Mutating a minibinder against PTS glucose transporter subunit IIA

The target was PTS glucose transporter subunit IIA from Lactobacillus sp. ESL0261.

Target sequence: MTFSTPAAGVVLPLEDVADSVFASKSMGEGFAVKPSEGSIYAPVSGKVTMLAETKHGIGITTNNGLEVLIHLGIDTVELKGNPFKLFIKKDDEVVTGQKIAFMDIKQVKDSGKDPTVIVVITNSKDKVKNVKYTLTNKSAADFDEIMSVQL

Starting binder sequence: MKKEELRKIAVEYVDKINEVIEKGELSEEDFELIKRFLDKLAENKTEFDPFFKLFLKNKADRLGEIVLEKTGDEEKAEEVVDELEEKIDKIF

In silico complex, binder last:
Amino acid sequence: MTFSTPAAGVVLPLEDVADSVFASKSMGEGFAVKPSEGSIYAPVSGKVTMLAETKHGIGITTNNGLEVLIHLGIDTVELKGNPFKLFIKKDDEVVTGQKIAFMDIKQVKDSGKDPTVIVVITNSKDKVKNVKYTLTNKSAADFDEIMSVQL
Amino acid sequence: MKKEELRKIAVEYVDKINEVIEKGELSEEDFELIKRFLDKLAENKTEFDPFFKLFLKNKADRLGEIVLEKTGDEEKAEEVVDELEEKIDKIF
């Protein structure tokens, strides 16, 4: 199963994210992107099962049961949703590459926050046997494949 | 306590939960340890993203499933989940 980039930008290994809860993989296996543009796309197909009240996070559950969190920035809950617009609602079906949100990168940075987009499989300990990275520490364009996982 | 220090404590707690989930058994010793870590996080609750709250609640549900599988006691499994969720709510 493959994961596409949620945003155009520089792909980082999760370990390089400036938040040790994410970086330690405590919330699961995944990757991050330092975005160059504010358009946010679904990294996988599935159902939208969770949306943060403050719009900084989107949960997608895949047909094979992976629970995927797309987290927009670091400590961005403190911004009260101001930089974010969601184009989806709970229970929507989405496909890989579908635009699901917008993040105003300038507003995030002007507020003193890191706009890095984080993708984690929160049930990876239970569901994922192996992870392979296609891109690491390189620029990704829209729809580039970043990671594949074996169930 | 500093923000990064709290994050490291949260990492240790999640590592313990994942260890329990992987082995499929929740001992009383591990349950008390998990509760103490949640209490410690609650004392400093201003530093955590609410997605961590949802993540912790999902992990509490998994611990309840383990208790149900091991004991067959639905009431005990519900008590484990309810107690952990109450503590998780105090963090946020």

All structures and outcomes here were computed rather than measured, so every effect on binding should be read as a prediction.

1. The binder mutation F48D was predicted to weaken binding. F48, in a loop, had made no lasting contact with the target, yet with aspartate there the binder could not be placed reliably. The contacts did not explain the loss, and the starting sequence remained the working design.

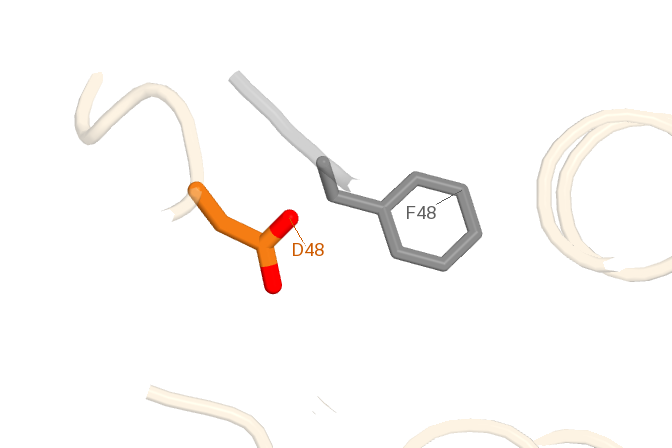
The binder mutation F48D, with the old side chain in gray and the new one in orange; target residues, blue in close-ups, are too distant to appear. Throughout, dashed lines are the polar contacts of just the one model drawn; only those that persist from model to model count as bonds in the text.

2. With N18D+K59E, the modelled interaction got stronger. In the binder, N18 of helix 1 had rested against target K125, while K59 of helix 3 had only grazed target T122. Both new carboxylates formed salt bridges with K125, suggesting that this lysine favored acidic neighbors, although neither mutation could be credited alone. Binder E4 also gained a hydrogen bond to the backbone of target S20. This mutant became the working design.

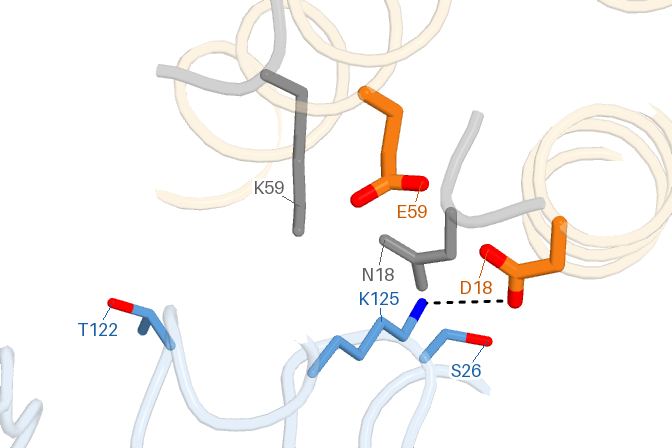
N18D+K59E, shown with target S26, T122 and K125.

3. The K3D+K8S mutant was inferior by the score and was set aside. In helix 1, binder K3 had formed a salt bridge with target E78, despite lying near target K113; aspartate found no steady partner. Binder position 8 only brushed target S20 before and after. The binder also lost the bond from E4 to the target S20 backbone and the bridge from E59 to target K125. Charge reversal at position 3 seemed the likelier cause, but was not isolated.

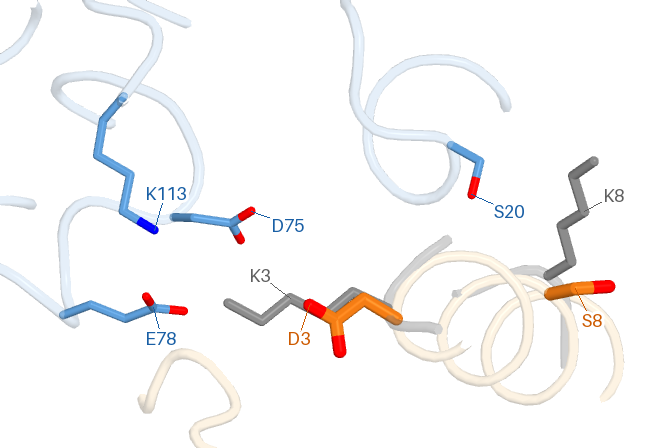
K3D+K8S, shown with target S20, D75, E78 and K113.

4. R7Y+F55L+E59F was predicted to bind far more weakly than the working design. Binder R7 had bridged target D19 and D75 while lying against V21. In binder helix 3, F55 had covered target S26 and M27, and E59 had paired with target K125. The mutant, which had no dependable placement, was discarded. Removing two charges and shrinking an aromatic side chain probably cost several contacts at once, in unknown shares.

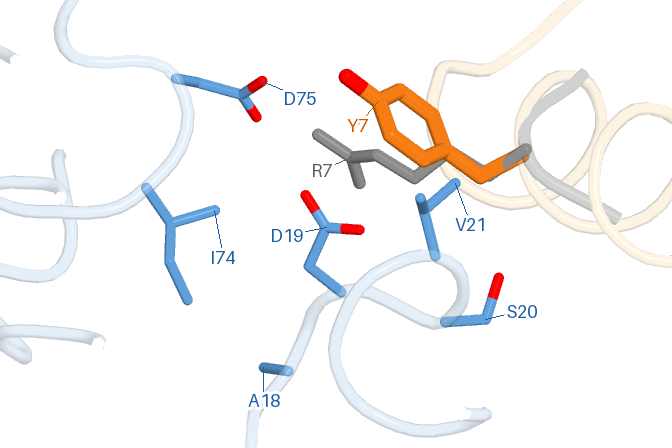
R7Y laid onto the earlier design's pose, with target A18, D19, S20, V21, I74 and D75.

5. E47D+F52M left the modelled interaction essentially unchanged. In the binder loop, E47 had paired with target K80 but also sat near the like-charged E78; the shorter aspartate merely skimmed target V77, perhaps shedding an attraction and a repulsion together. In helix 3, methionine met target V21 as binder F52 had, suggesting that this contact did not require a ring. Neither mutation was kept.

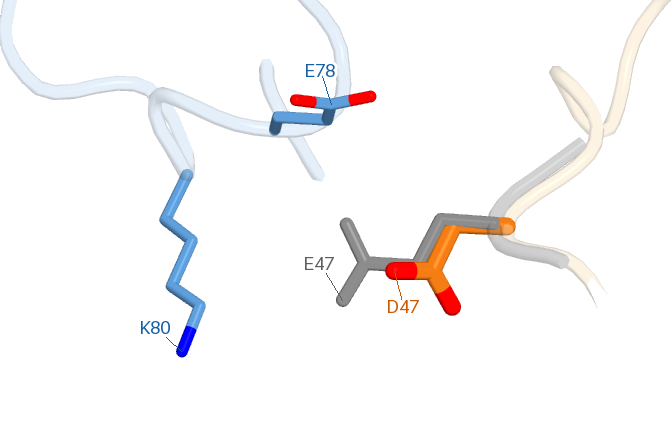
E47D, shown with target E78 and K80.

6. D49G+E59D was expected to hurt binding severely. Binder D49, in the loop, had nestled against target H56 and H71 and hydrogen-bonded to both. Glycine has no side chain to accept such bonds, and shortening binder E59 may have strained its bridge to target K125. The mutant gave no trustworthy bound arrangement, the two effects could not be separated, and the working design stood.

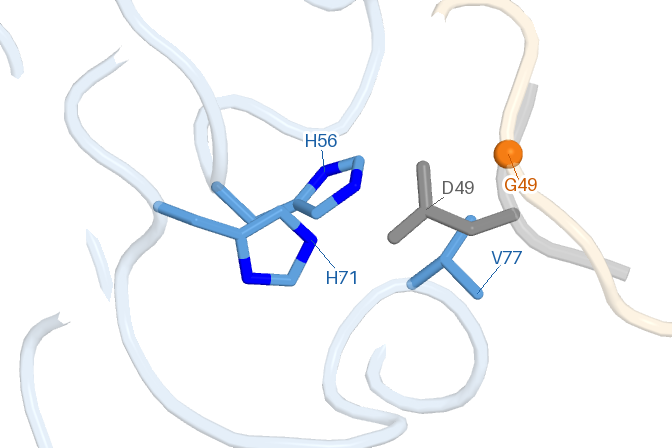
D49G, shown with target H56, H71 and V77.

7. By the score, N44H was about level with the working design. Neither asparagine nor histidine at this position in binder helix 2 held a contact with the target, which was consistent with a neutral result. The mutant was not adopted.

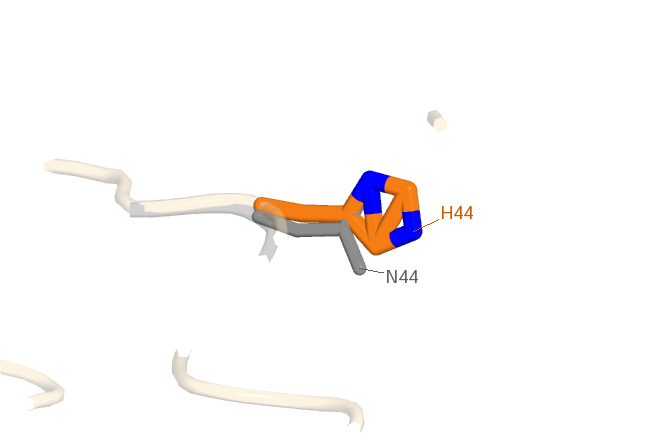
N44H, with no target residue near enough to be drawn.

8. F51V made little difference to predicted binding. Binder F51, in helix 3, had lain across target M50, A52, H56, G57, L69 and H71, whereas valine reached only L69. Binder F52 picked up target M27, possibly in partial compensation, but binder E59 lost its bridge to target K125. The contacts did not fully explain why so much packing could be spared. The working design retained F51.

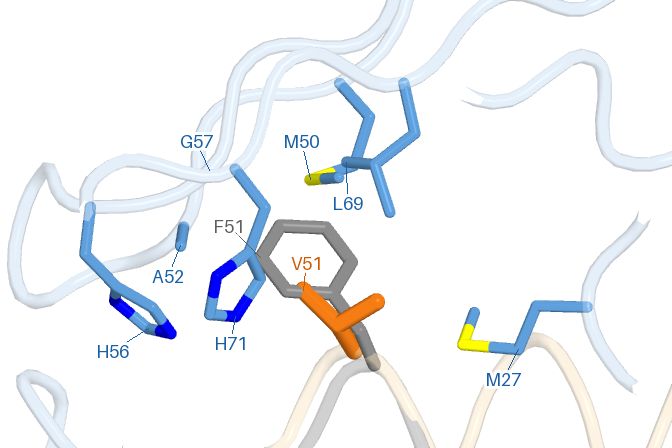
F51V, shown with target M27, M50, A52, H56, G57, L69 and H71.

9. With D49A, the modelled interaction got much weaker. Alanine lacked the carboxylate through which binder D49 had hydrogen-bonded to target H56 and H71, and the binder no longer settled into a credible position. Because this mutation came alone, it pointed to that polar contact as an anchor of the interface. D49 stayed.

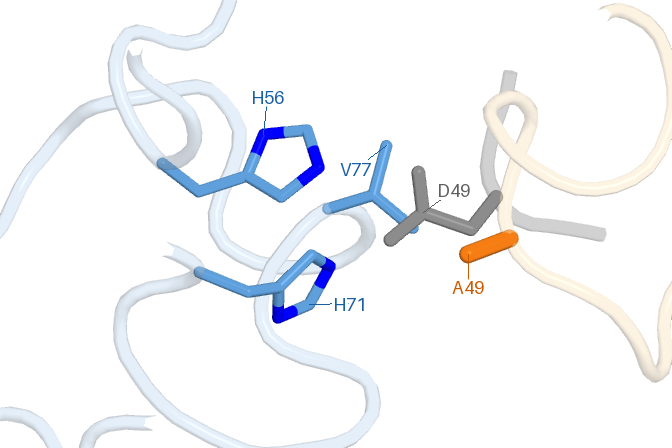
D49A laid onto the earlier design's pose, with target H56, H71 and V77.

10. The E4Q+D18Y mutant was predicted to bind more weakly. In helix 1, binder E4 had hydrogen-bonded to both the side chain and backbone of target S20, and glutamine kept neither bond. Tyrosine at binder position 18 bonded to the backbone of target S26 and leaned on target K125, but that lysine lost its salt bridges to binder positions 18 and 59. The new contacts apparently did not repay the combined losses, and both mutations were dropped.

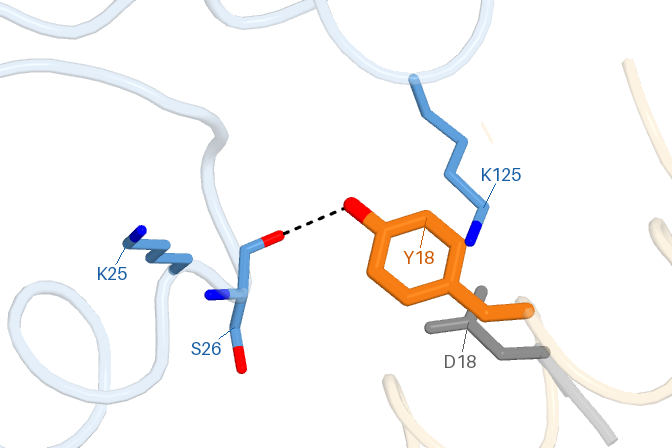
D18Y, shown with target K25, S26 and K125.

11. R7Y+D49Q was far inferior by the score. Tyrosine removed the charge with which binder R7 had engaged target D19 and D75. Glutamine can form hydrogen bonds, but being longer than binder D49 and neutral, it may have fitted target H56 and H71 poorly. No reliable complex emerged, and either mutation could have been responsible. The working design was unchanged.

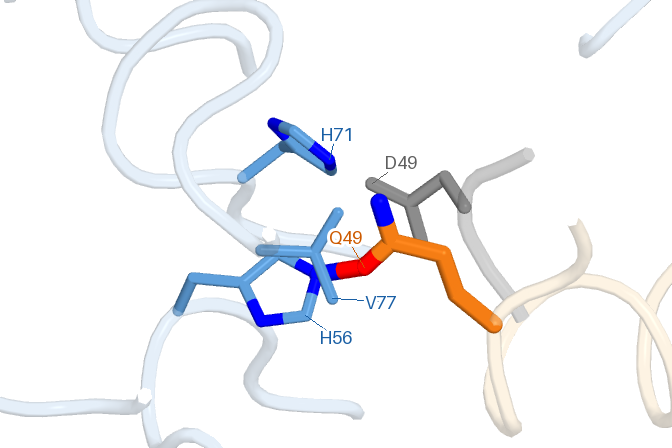
D49Q, shown with target H56, H71 and V77.

12. K3E was expected to hurt binding and was not carried forward. Where binder K3 had paired with target E78, glutamate put a negative charge beside both D75 and E78. As in mutant 3, binder E4 lost the target S20 backbone and binder E59 lost target K125. Together, the two mutants suggested that this acidic patch preferred a positive partner to a negative one.

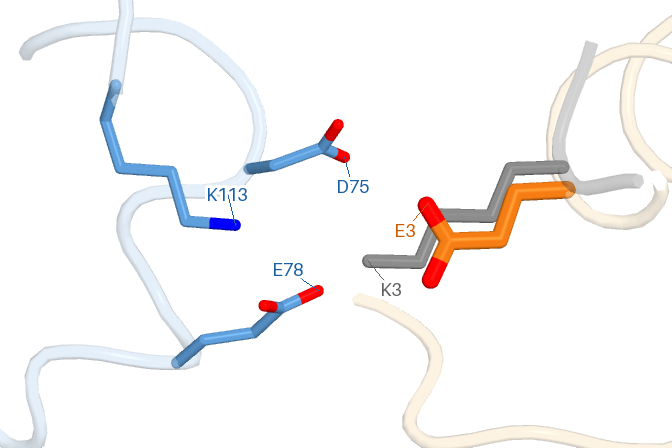
K3E, shown with target D75, E78 and K113.

13. V14S+N44H+F48D was predicted to bind more tightly and became the working design. In helix 1, binder V14 had touched target S26, whereas the serine hydroxyl hydrogen-bonded to target K125. Binder D48 rested on target V77, and binder H44 had no steady partner. Salt bridges from binder E47 and R62 to target K80 and D126, respectively, disappeared. Since N44H alone had been neutral and F48D unfavorable, V14S was a plausible source of the gain, but it was not isolated, and F48D had been tested in a different background.

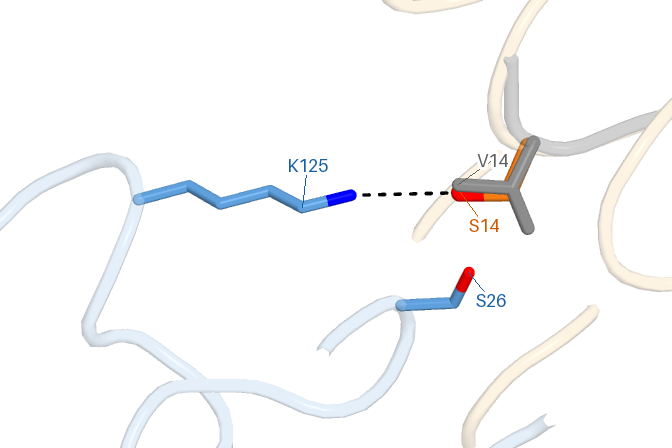
V14S, shown with target S26 and K125.

14. P50S made the modelled interaction far weaker. Binder P50, at the start of helix 3, had sat against target H56, and the serine mutant could not be positioned with any certainty. Proline restricts the backbone, so besides offering a nonpolar surface it may have held the neighboring binder D49 in place for hydrogen bonding. The working design kept its proline.

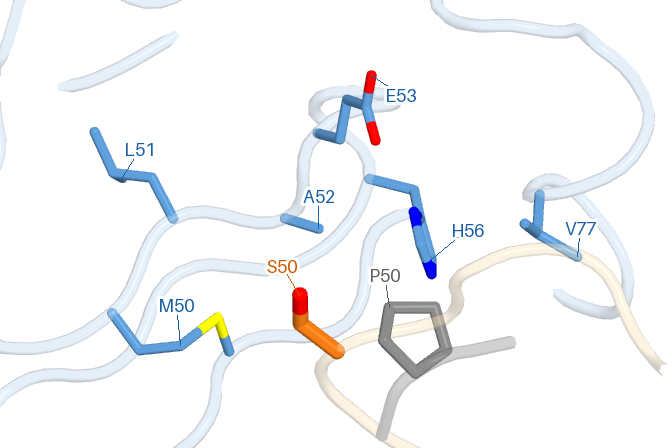
P50S, shown with target M50, L51, A52, E53, H56 and V77.

15. A42G was superior by the score and entered the working design. Neither alanine nor glycine at this site in binder helix 2 made a persistent contact with the target, and elsewhere binder V11 lost its packing against target S20. The contacts offered no explanation for the gain.

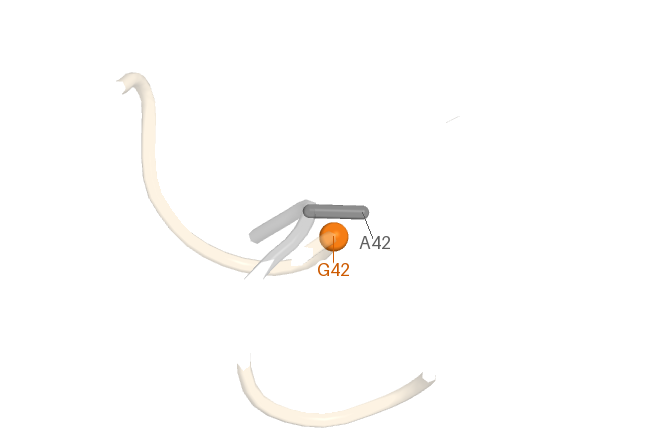
A42G, with no target residue near enough to be drawn.

16. F37L+E47M was expected to help binding, and both mutations were kept. Binder position 37, in helix 2, had no steady target contact in either form. Binder E47, by then without its salt bridge, had lain near target D75, and neutral methionine removed that like-charge pairing without finding a partner of its own. Binder V11 regained target S20, and binder E4 no longer lay close to target D19. Reduced repulsion was a reasonable explanation, though a contribution from F37L could not be excluded.

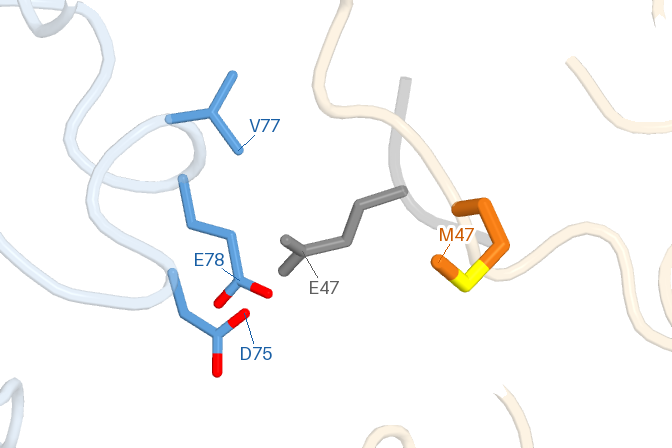
E47M, shown with target D75, V77 and E78.

The best design overall was mutant 16, which carried V14S+D18 in helix 1 and differed from the start by V14S+N18D+F37L+A42G+N44H+E47M+F48D+K59E in all. It was predicted to bind far more tightly than the starting binder, and its interface was modelled with confidence.

Final binder sequence: MKKEELRKIAVEYSDKIDEVIEKGELSEEDFELIKRLLDKLGEHKTMDDPFFKLFLKNEADRLGEIVLEKTGDEEKAEEVVDELEEKIDKIF

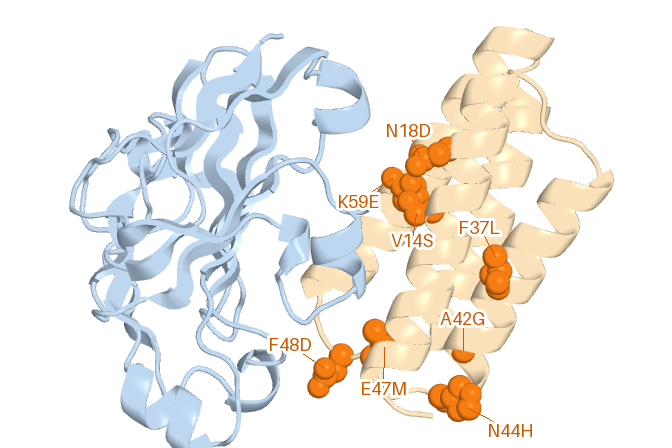
The whole final complex, with the target in pale blue, the binder in pale orange and the side chains that differ from the start as orange spheres.

The predictions favored, above all, a binder with aspartate at position 49 to hydrogen-bond with target H56 and H71, followed by proline at 50. Nearby, binder F51, F52, L54 and F55 supplied nonpolar packing over a target surface that included V21, M27, M50 and L69. Rings were not needed throughout, since valine at 51 and methionine at 52 were tolerated.

Around this center, the predictions favored complementary charge. Positive side chains at binder positions 3 and 7 faced target D19, D75 and E78, while acids at binder positions 18 and 59 and a serine at 14 engaged target K125. Binder E4 and V11 added hydrogen bonds and packing, respectively, at target S20. Most of these preferences rested on combined mutations, and V11 was never varied. The changes to avoid, by these predictions, were replacing binder D49 or P50, putting an acid at position 3 and, less certainly, removing the charges of E4, R7, D18 or E59 or leaving an unpaired acid at 47 beside the target's acidic patch.